Editing a minibinder against a Sel1 repeat protein

Target, a Sel1 repeat family protein from an Alphaproteobacteria bacterium: MARLYLRSSVAAGHPGARGDGLDKRLLQAAEGGDAQAQCNLGILYSNGLDDNEHAVEVERSEAVKWLLAAADQGLLHAQLRLAEMYAEAPDISGSHTIACGWFLLAAKRLRGIHLHRARSGYERIASHLTPGQIDQARRFVRDWAAKPAETRSASTPSQNTKGPAQ

Starting binder, a 73-residue minibinder: MSDSDFDFDDLKDMIKRAKANAKIILEIAKKKGLSLRVTALLIENGVFRVYEESEDMSEKEAERFIDSVLDNV

The site combines greasy and polar surfaces. Target L22, I43, L44, L76, L110 and I113 offer hydrocarbon to pack against, while target R18, D23, N40, H77, R81 and H114 offer charges or hydrogen bonds. The starting binder lays its second helix across this site, with its other helices and loops alongside. All structures here are predictions, and the binding outcomes are computed from them, not measured.

Each mutant is made from and compared with the best design so far, called the template. Edits always refer to the binder, and they carry forward only when the mutant becomes the template.

1. Q: Is the N45→K mutant predicted to strengthen or weaken binding to the target? A: It is predicted to strengthen it. In the second helix, N45 hydrogen-bonds to target N40. Lysine keeps that bond and also packs against the same residue, while binder Y51 gains contact with target L76 and binder L11 leaves target H116. A longer side chain with a polar tip probably helps by offering packing and hydrogen bonding together. This mutant becomes the template.

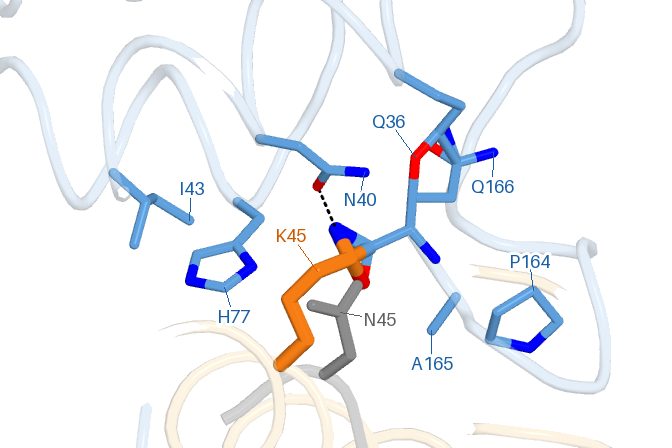
N45→K near target Q36 and N40, with the old side chain gray, the new one orange and target residues blue. Here and below, any dashes link polar atoms that lie close in one sampled model; a bond that most other predictions lack is treated as absent in the text.

2. Q: Do I15→L and E52→Q together reduce predicted binding? A: No, they increase it. Position 15, in the first helix, packs against target I113 either way. In the second helix, E52 has no steady contact, whereas Q52 packs against target L76, L110 and R111 and hydrogen-bonds to the backbone of target R109 and R111. Binder L11 and Y51 lose contacts. Glutamine's amide can donate hydrogen bonds to backbone carbonyls, making it an appealing explanation, but neither edit is isolated. Both enter the template.

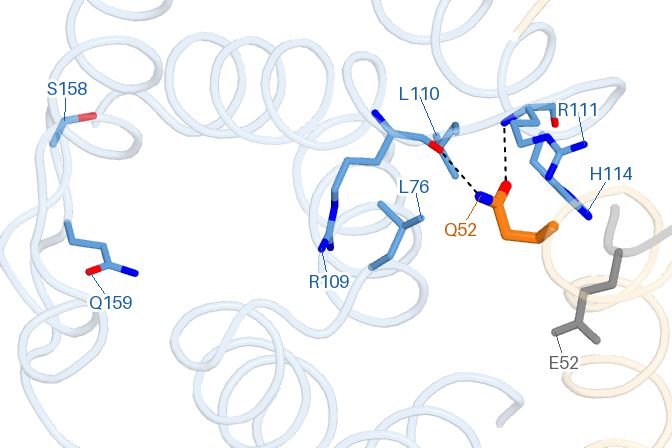
E52→Q beside target L76, R109, L110 and R111.

3. Q: Does S35→E make the modelled binder–target association less stable? A: Yes, much less stable. S35 sits in the loop before the second helix and only grazes target R18. Glutamate might seem a natural partner for arginine, but the mutant has no reliable predicted placement. Perhaps this loop needs a small residue, although so light a contact does not explain the loss.

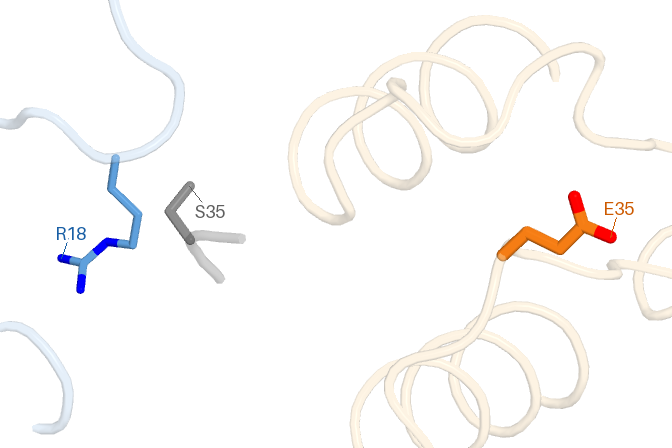
S35→E near target R18, with the mutant overlaid on the template's pose.

4. Q: What happens to predicted binding if we go with L11→E? A: It improves. L11, in the first helix, packs against target H116, while E11 merely brushes target G112 and I113. Binder M14 and L15 lose packing too, but in the second helix E44 gains it with target H77, and Y51 with target G112 and H114. The benefit may come from how the second helix settles, since glutamate itself forms no clear bond. E11 joins the template.

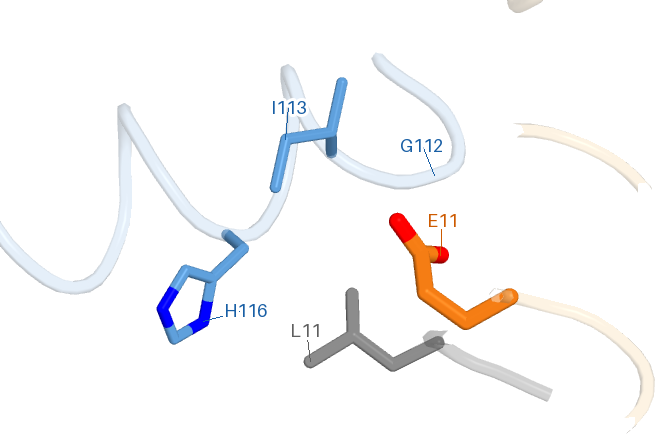
L11→E near target G112, I113 and H116.

5. Q: Is Y51→V predicted to strengthen or weaken binding? A: Neither; predicted binding stays about the same. Y51, in the second helix, lies against target G112, I113 and H114, and valine still reaches I113 and H114. Binder L15 and E44 gain packing, while binder L70 and D71 lose their contacts with target R18, including a salt bridge. The aromatic ring appears dispensable, but the template keeps it.

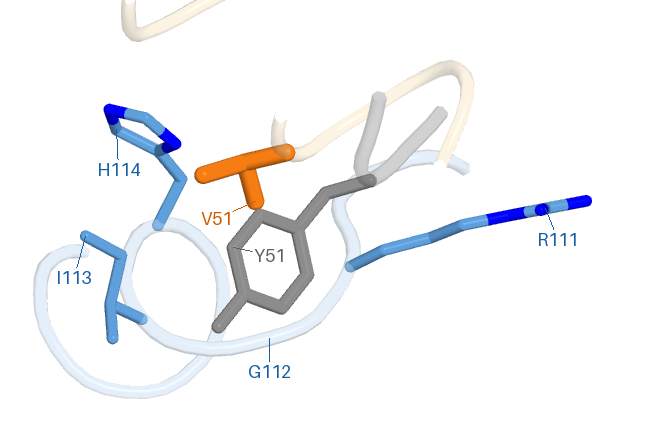
Y51→V beside target G112, I113 and H114.

6. Q: Does K32→G reduce predicted binding? A: Yes, it reduces it sharply, and the model cannot place the binder with confidence. K32, near the end of the first helix, has only a glancing contact with target R18, which hardly accounts for the result. Glycine makes a backbone more flexible and tends to destabilize helices, so the cost may lie in the binder's own shape.

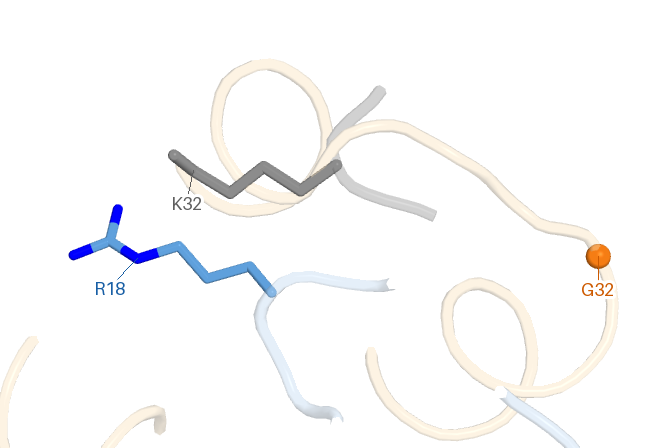
K32→G near target R18, superimposed on the template's pose.

7. Q: Do E44→M and F48→M make the predicted association less stable? A: Yes, far less stable, with no trustworthy pose. Both sit in the second helix. E44 packs against target I43 and H77, hydrogen-bonds to H77 and forms a salt bridge with target R81. F48 nestles among target L76, H77, L110 and H114. Methionine supplies neither the charge nor the flat ring, and either loss could be responsible.

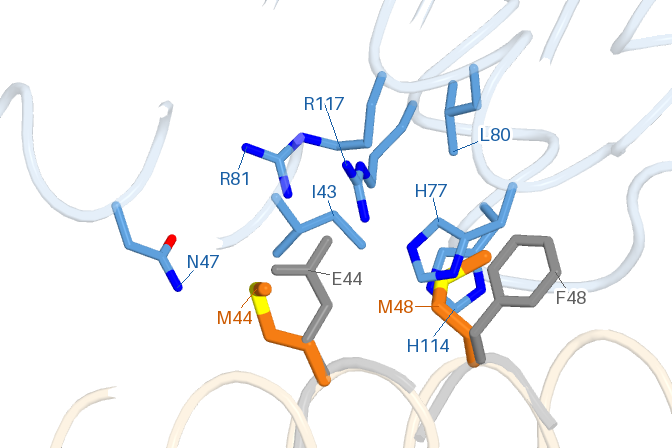
E44→M and F48→M near target I43, H77, R81 and H114, laid onto the template's pose.

8. Q: What happens to predicted binding if we go with Y51→V and V69→I? A: It improves. V51 again keeps target I113 and H114 while giving up G112. Position 69, in the third helix, only skims target L22 and N40 before and after. Binder R37 gains a hydrogen bond to the backbone of target L44, and binder E44 packs against target R81, while binder L70 and D71 again let go of target R18. Since Y51→V alone changes little, the gain seems to need I69, alone or in combination, perhaps through packing within the binder. Both edits enter the template.

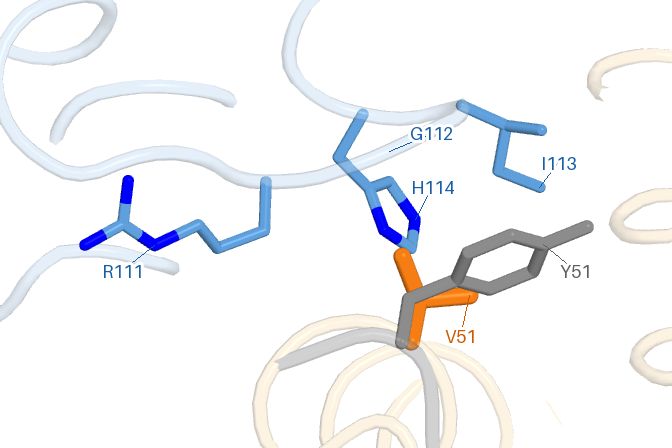
Y51→V next to target R111, G112, I113 and H114.

9. Q: Are K45→M and Q52→E predicted to strengthen or weaken binding? A: They are predicted to weaken it. M45 still packs against target N40 but cannot make lysine's hydrogen bonds to target Q36 and N40. E52 keeps a backbone bond with target R111 and adds a bond to target H114, but loses the one to target R109. Binder R37 also loses its bond to target L44, while binder F6 gains contact with target H116. Lost hydrogen bonds plausibly matter, though the edits' shares cannot be separated.

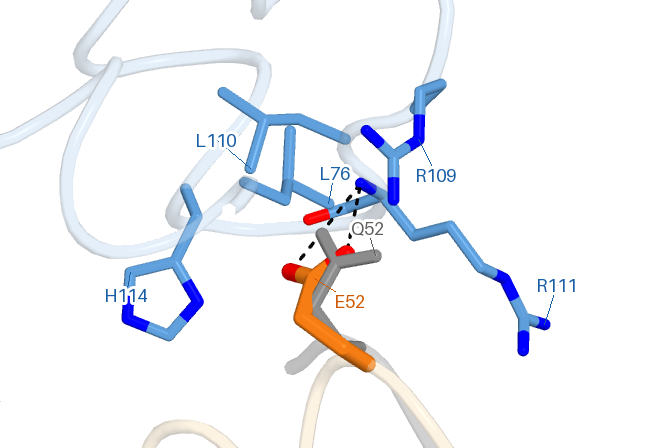
Q52→E among target R109, L110, R111 and H114.

10. Q: Do D7→T and M14→E reduce predicted binding? A: No, it holds. Both lie in the first helix, and position 7 has no lasting target contact in either form. M14 barely reaches target I113, whereas E14 packs against target G112 and hydrogen-bonds to the I113 backbone. Meanwhile binder R37 loses its bond to target L44. A new hydrogen bond need not bring a net gain, and the template stays unchanged.

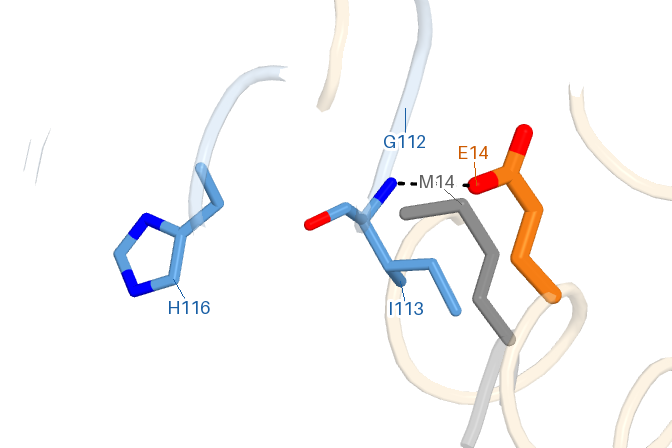
M14→E near target G112, I113 and H116.

11. Q: Does V38→I make the modelled association less stable? A: No, stability is about the same. Early in the second helix, both side chains rest against target L22. The extra carbon finds no new partner, and binder R37 loses its bond to the target L44 backbone. Valine seems large enough for this contact and remains in the template.

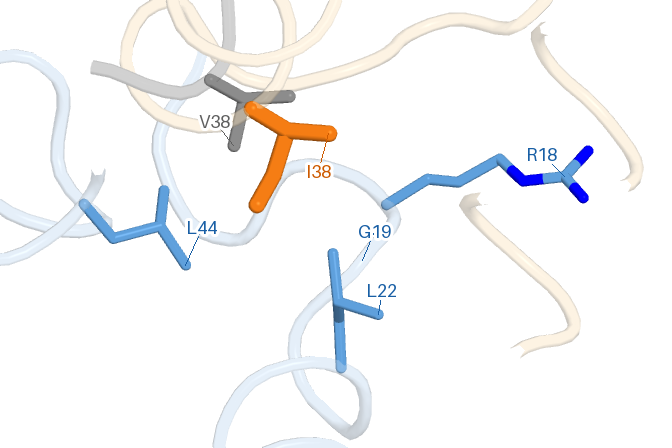
V38→I beside target R18, G19 and L22.

12. Q: What happens to predicted binding if we go with L36→V and E44→W? A: It gets much weaker, and no dependable pose emerges. L36, at the start of the second helix, has no steady target contact. Tryptophan at 44 puts a bulky, uncharged ring where glutamate pairs with target H77 and R81. That is a likely problem, but valine favors helices less than leucine does and could also contribute.

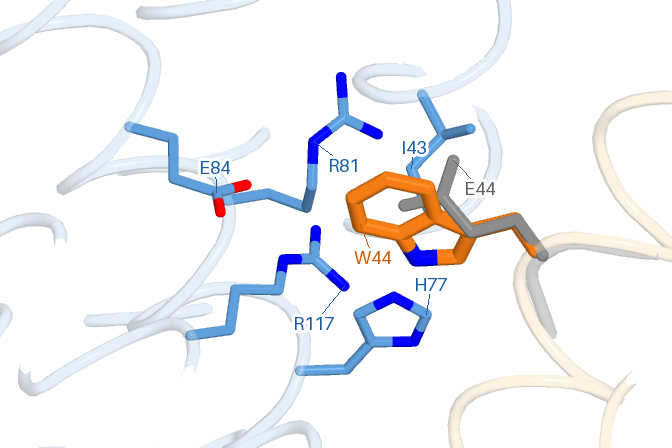
E44→W near target I43, H77 and R81, overlaid on the template's pose.

13. Q: Are E11→A and V38→T predicted to strengthen or weaken binding? A: Neither; predicted binding is roughly level. Alanine at 11 brushes target I113 just as glutamate does, and threonine, similar in shape to valine, still packs against target L22. This suggests that the earlier gain at position 11 does not depend on a negative charge. Neither edit is kept.

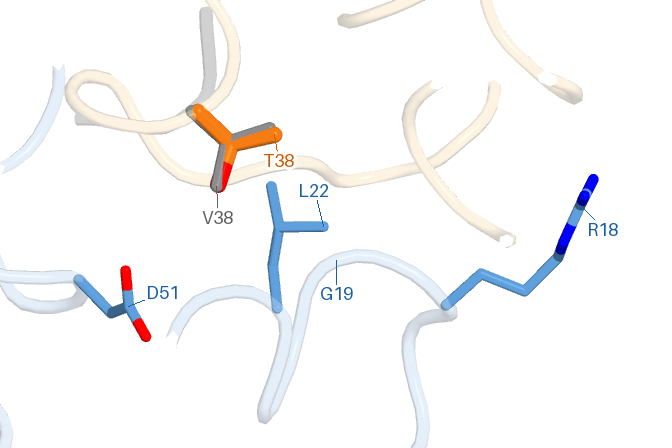
V38→T near target G19 and L22.

14. Q: Do V47→A and F48→E reduce predicted binding? A: Yes, greatly, leaving the binder's placement uncertain. V47, in the second helix, makes only faint contact with target H114. Its neighbor F48 fills the space by target L76, H77, L110 and H114, where glutamate would bring a charge against leucines. That looks costly, although the paired edit prevents a firm attribution.

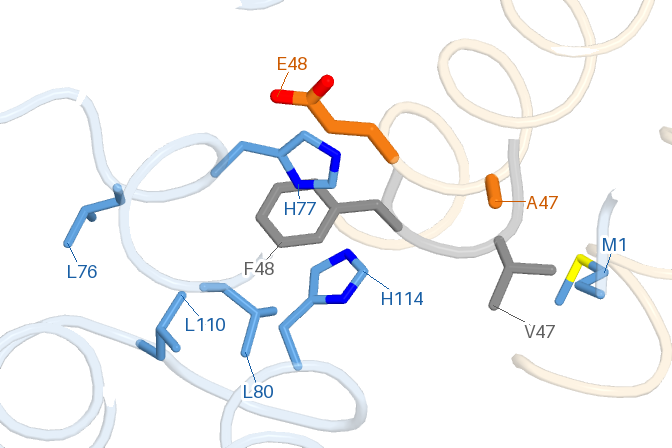
V47→A and F48→E near target L76, H77, L110 and H114.

15. Q: Does Q52→Y make the predicted association less stable? A: Yes, much less stable, and the pose becomes unreliable. Q52 packs against target L110 and R111 and hydrogen-bonds to the backbone of target R109 and R111. Tyrosine can hydrogen-bond too, but its hydroxyl sits at the end of a large, rigid ring that probably cannot match the amide's fit.

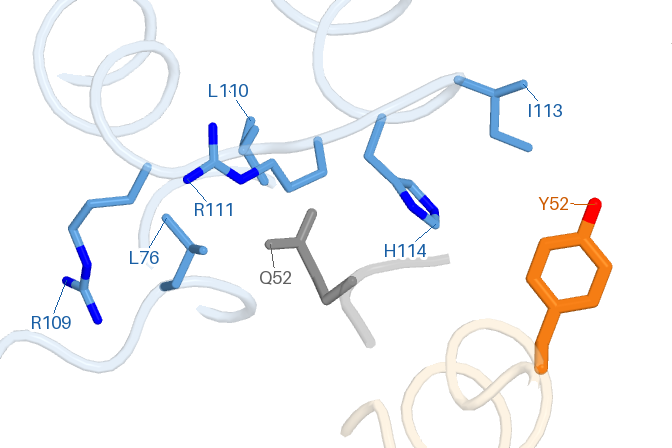
Q52→Y beside target R109, L110 and R111, superimposed on the template's pose.

16. Q: What happens to predicted binding if we go with F6→Y? A: Nothing really; it is roughly unchanged. In this template, F6 in the first helix has no persistent contact with the target, and tyrosine makes none either. The added hydroxyl apparently finds no target partner, and F6 stays.

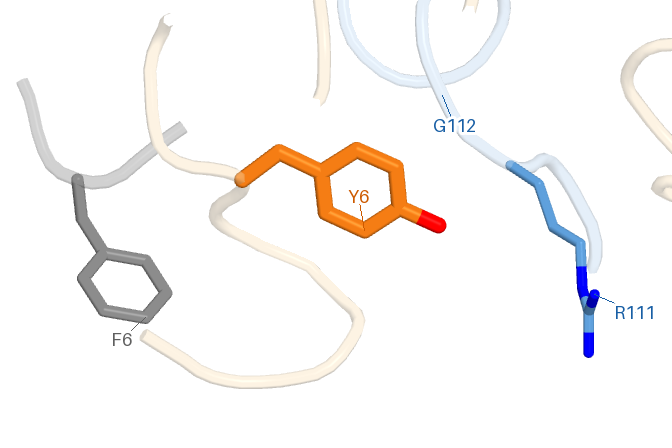
F6→Y with target R111 and G112, the old binder laid onto the new pose.

17. Q: Is F48→I predicted to strengthen or weaken binding? A: It is predicted to weaken it greatly, with no convincing pose. This edit isolates position 48. Isoleucine is hydrophobic but shorter and branched, so it probably cannot span target L76, H77, L110 and H114 as the ring does. Together with the methionine and glutamate mutants, it suggests that shape matters here as well as greasiness.

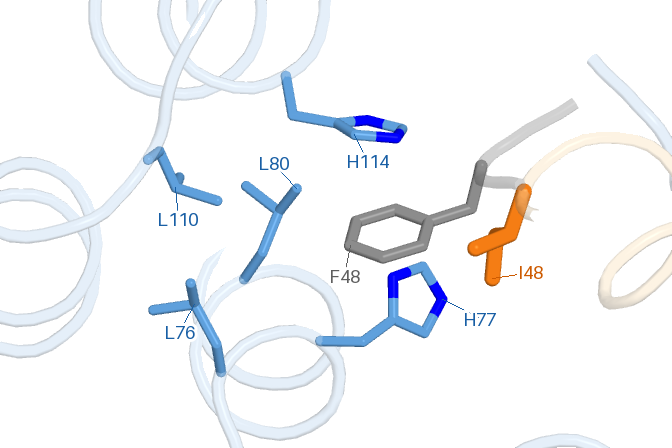
F48→I among target L76, H77, L110 and H114.

18. Q: Do L41→K and E44→R reduce predicted binding? A: Yes, severely, and the model finds no secure placement. L41, in the second helix, packs against target N40, I43 and L44, a largely greasy patch ill suited to lysine's charge. Arginine at 44 would replace a salt bridge to target R81 with repulsion. Either edit could be enough.

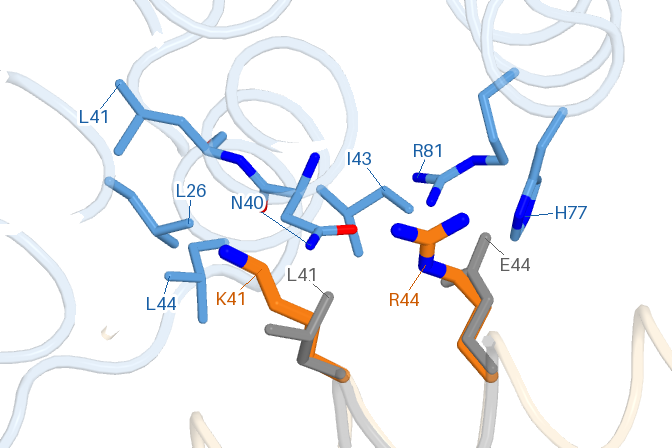
L41→K and E44→R near target I43, L44, H77 and R81, laid onto the template's pose.

19. Q: Does Q52→M make the modelled association less stable? A: Yes, far less stable, again without a reliable pose. Methionine is close to glutamine in size but cannot donate hydrogen bonds to the backbone of target R109 and R111. As with tyrosine, losing the amide's polar fit seems to matter. The template keeps Q52.

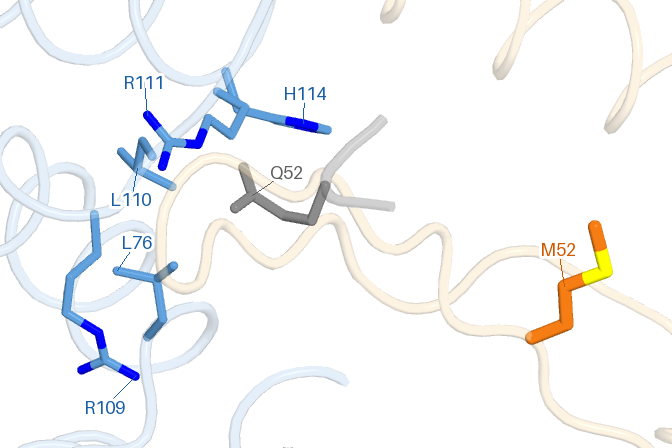
Q52→M near target R109, L110 and R111, overlaid on the template's pose.

The best design is mutant 8, carrying L11→E, I15→L, N45→K, Y51→V, E52→Q and V69→I. It has a confidently modelled interface and is predicted to bind far better than the start.

Final sequence: MSDSDFDFDDEKDMLKRAKANAKIILEIAKKKGLSLRVTALLIEKGVFRVVQESEDMSEKEAERFIDSILDNV

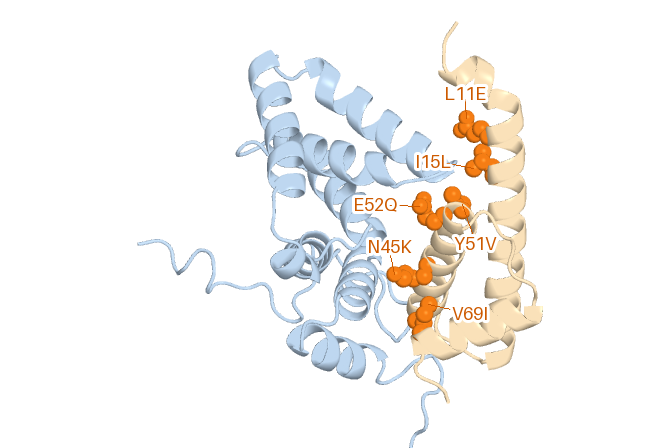
The whole final complex, with the target pale blue, the binder pale orange and side chains that differ from the start as orange spheres.

The predictions favor a binder whose second helix carries the interface. They favor an aromatic F48 against target L76, H77, L110 and H114, an amide at Q52 for the target R109 and R111 backbone, and a long, polar-tipped K45 for target Q36 and N40. They also support an acidic E44 facing target H77 and R81 and a hydrophobic L41 against target I43 and L44, though these are changed only in paired edits. Binder R37 adds a salt bridge to target D23 in the model, but is never varied.

Binder positions 6, 11, 38 and 51 tolerate some substitution, with valine sufficient at 38 and 51, and I69 is favored alongside V51. The predictions argue against isoleucine at 48, tyrosine or methionine at 52, and paired edits that remove the acid at 44. They also disfavor glycine at 32 and glutamate at 35, around the loop where binder G33 and S35 make backbone hydrogen bonds with target R18 in the final model.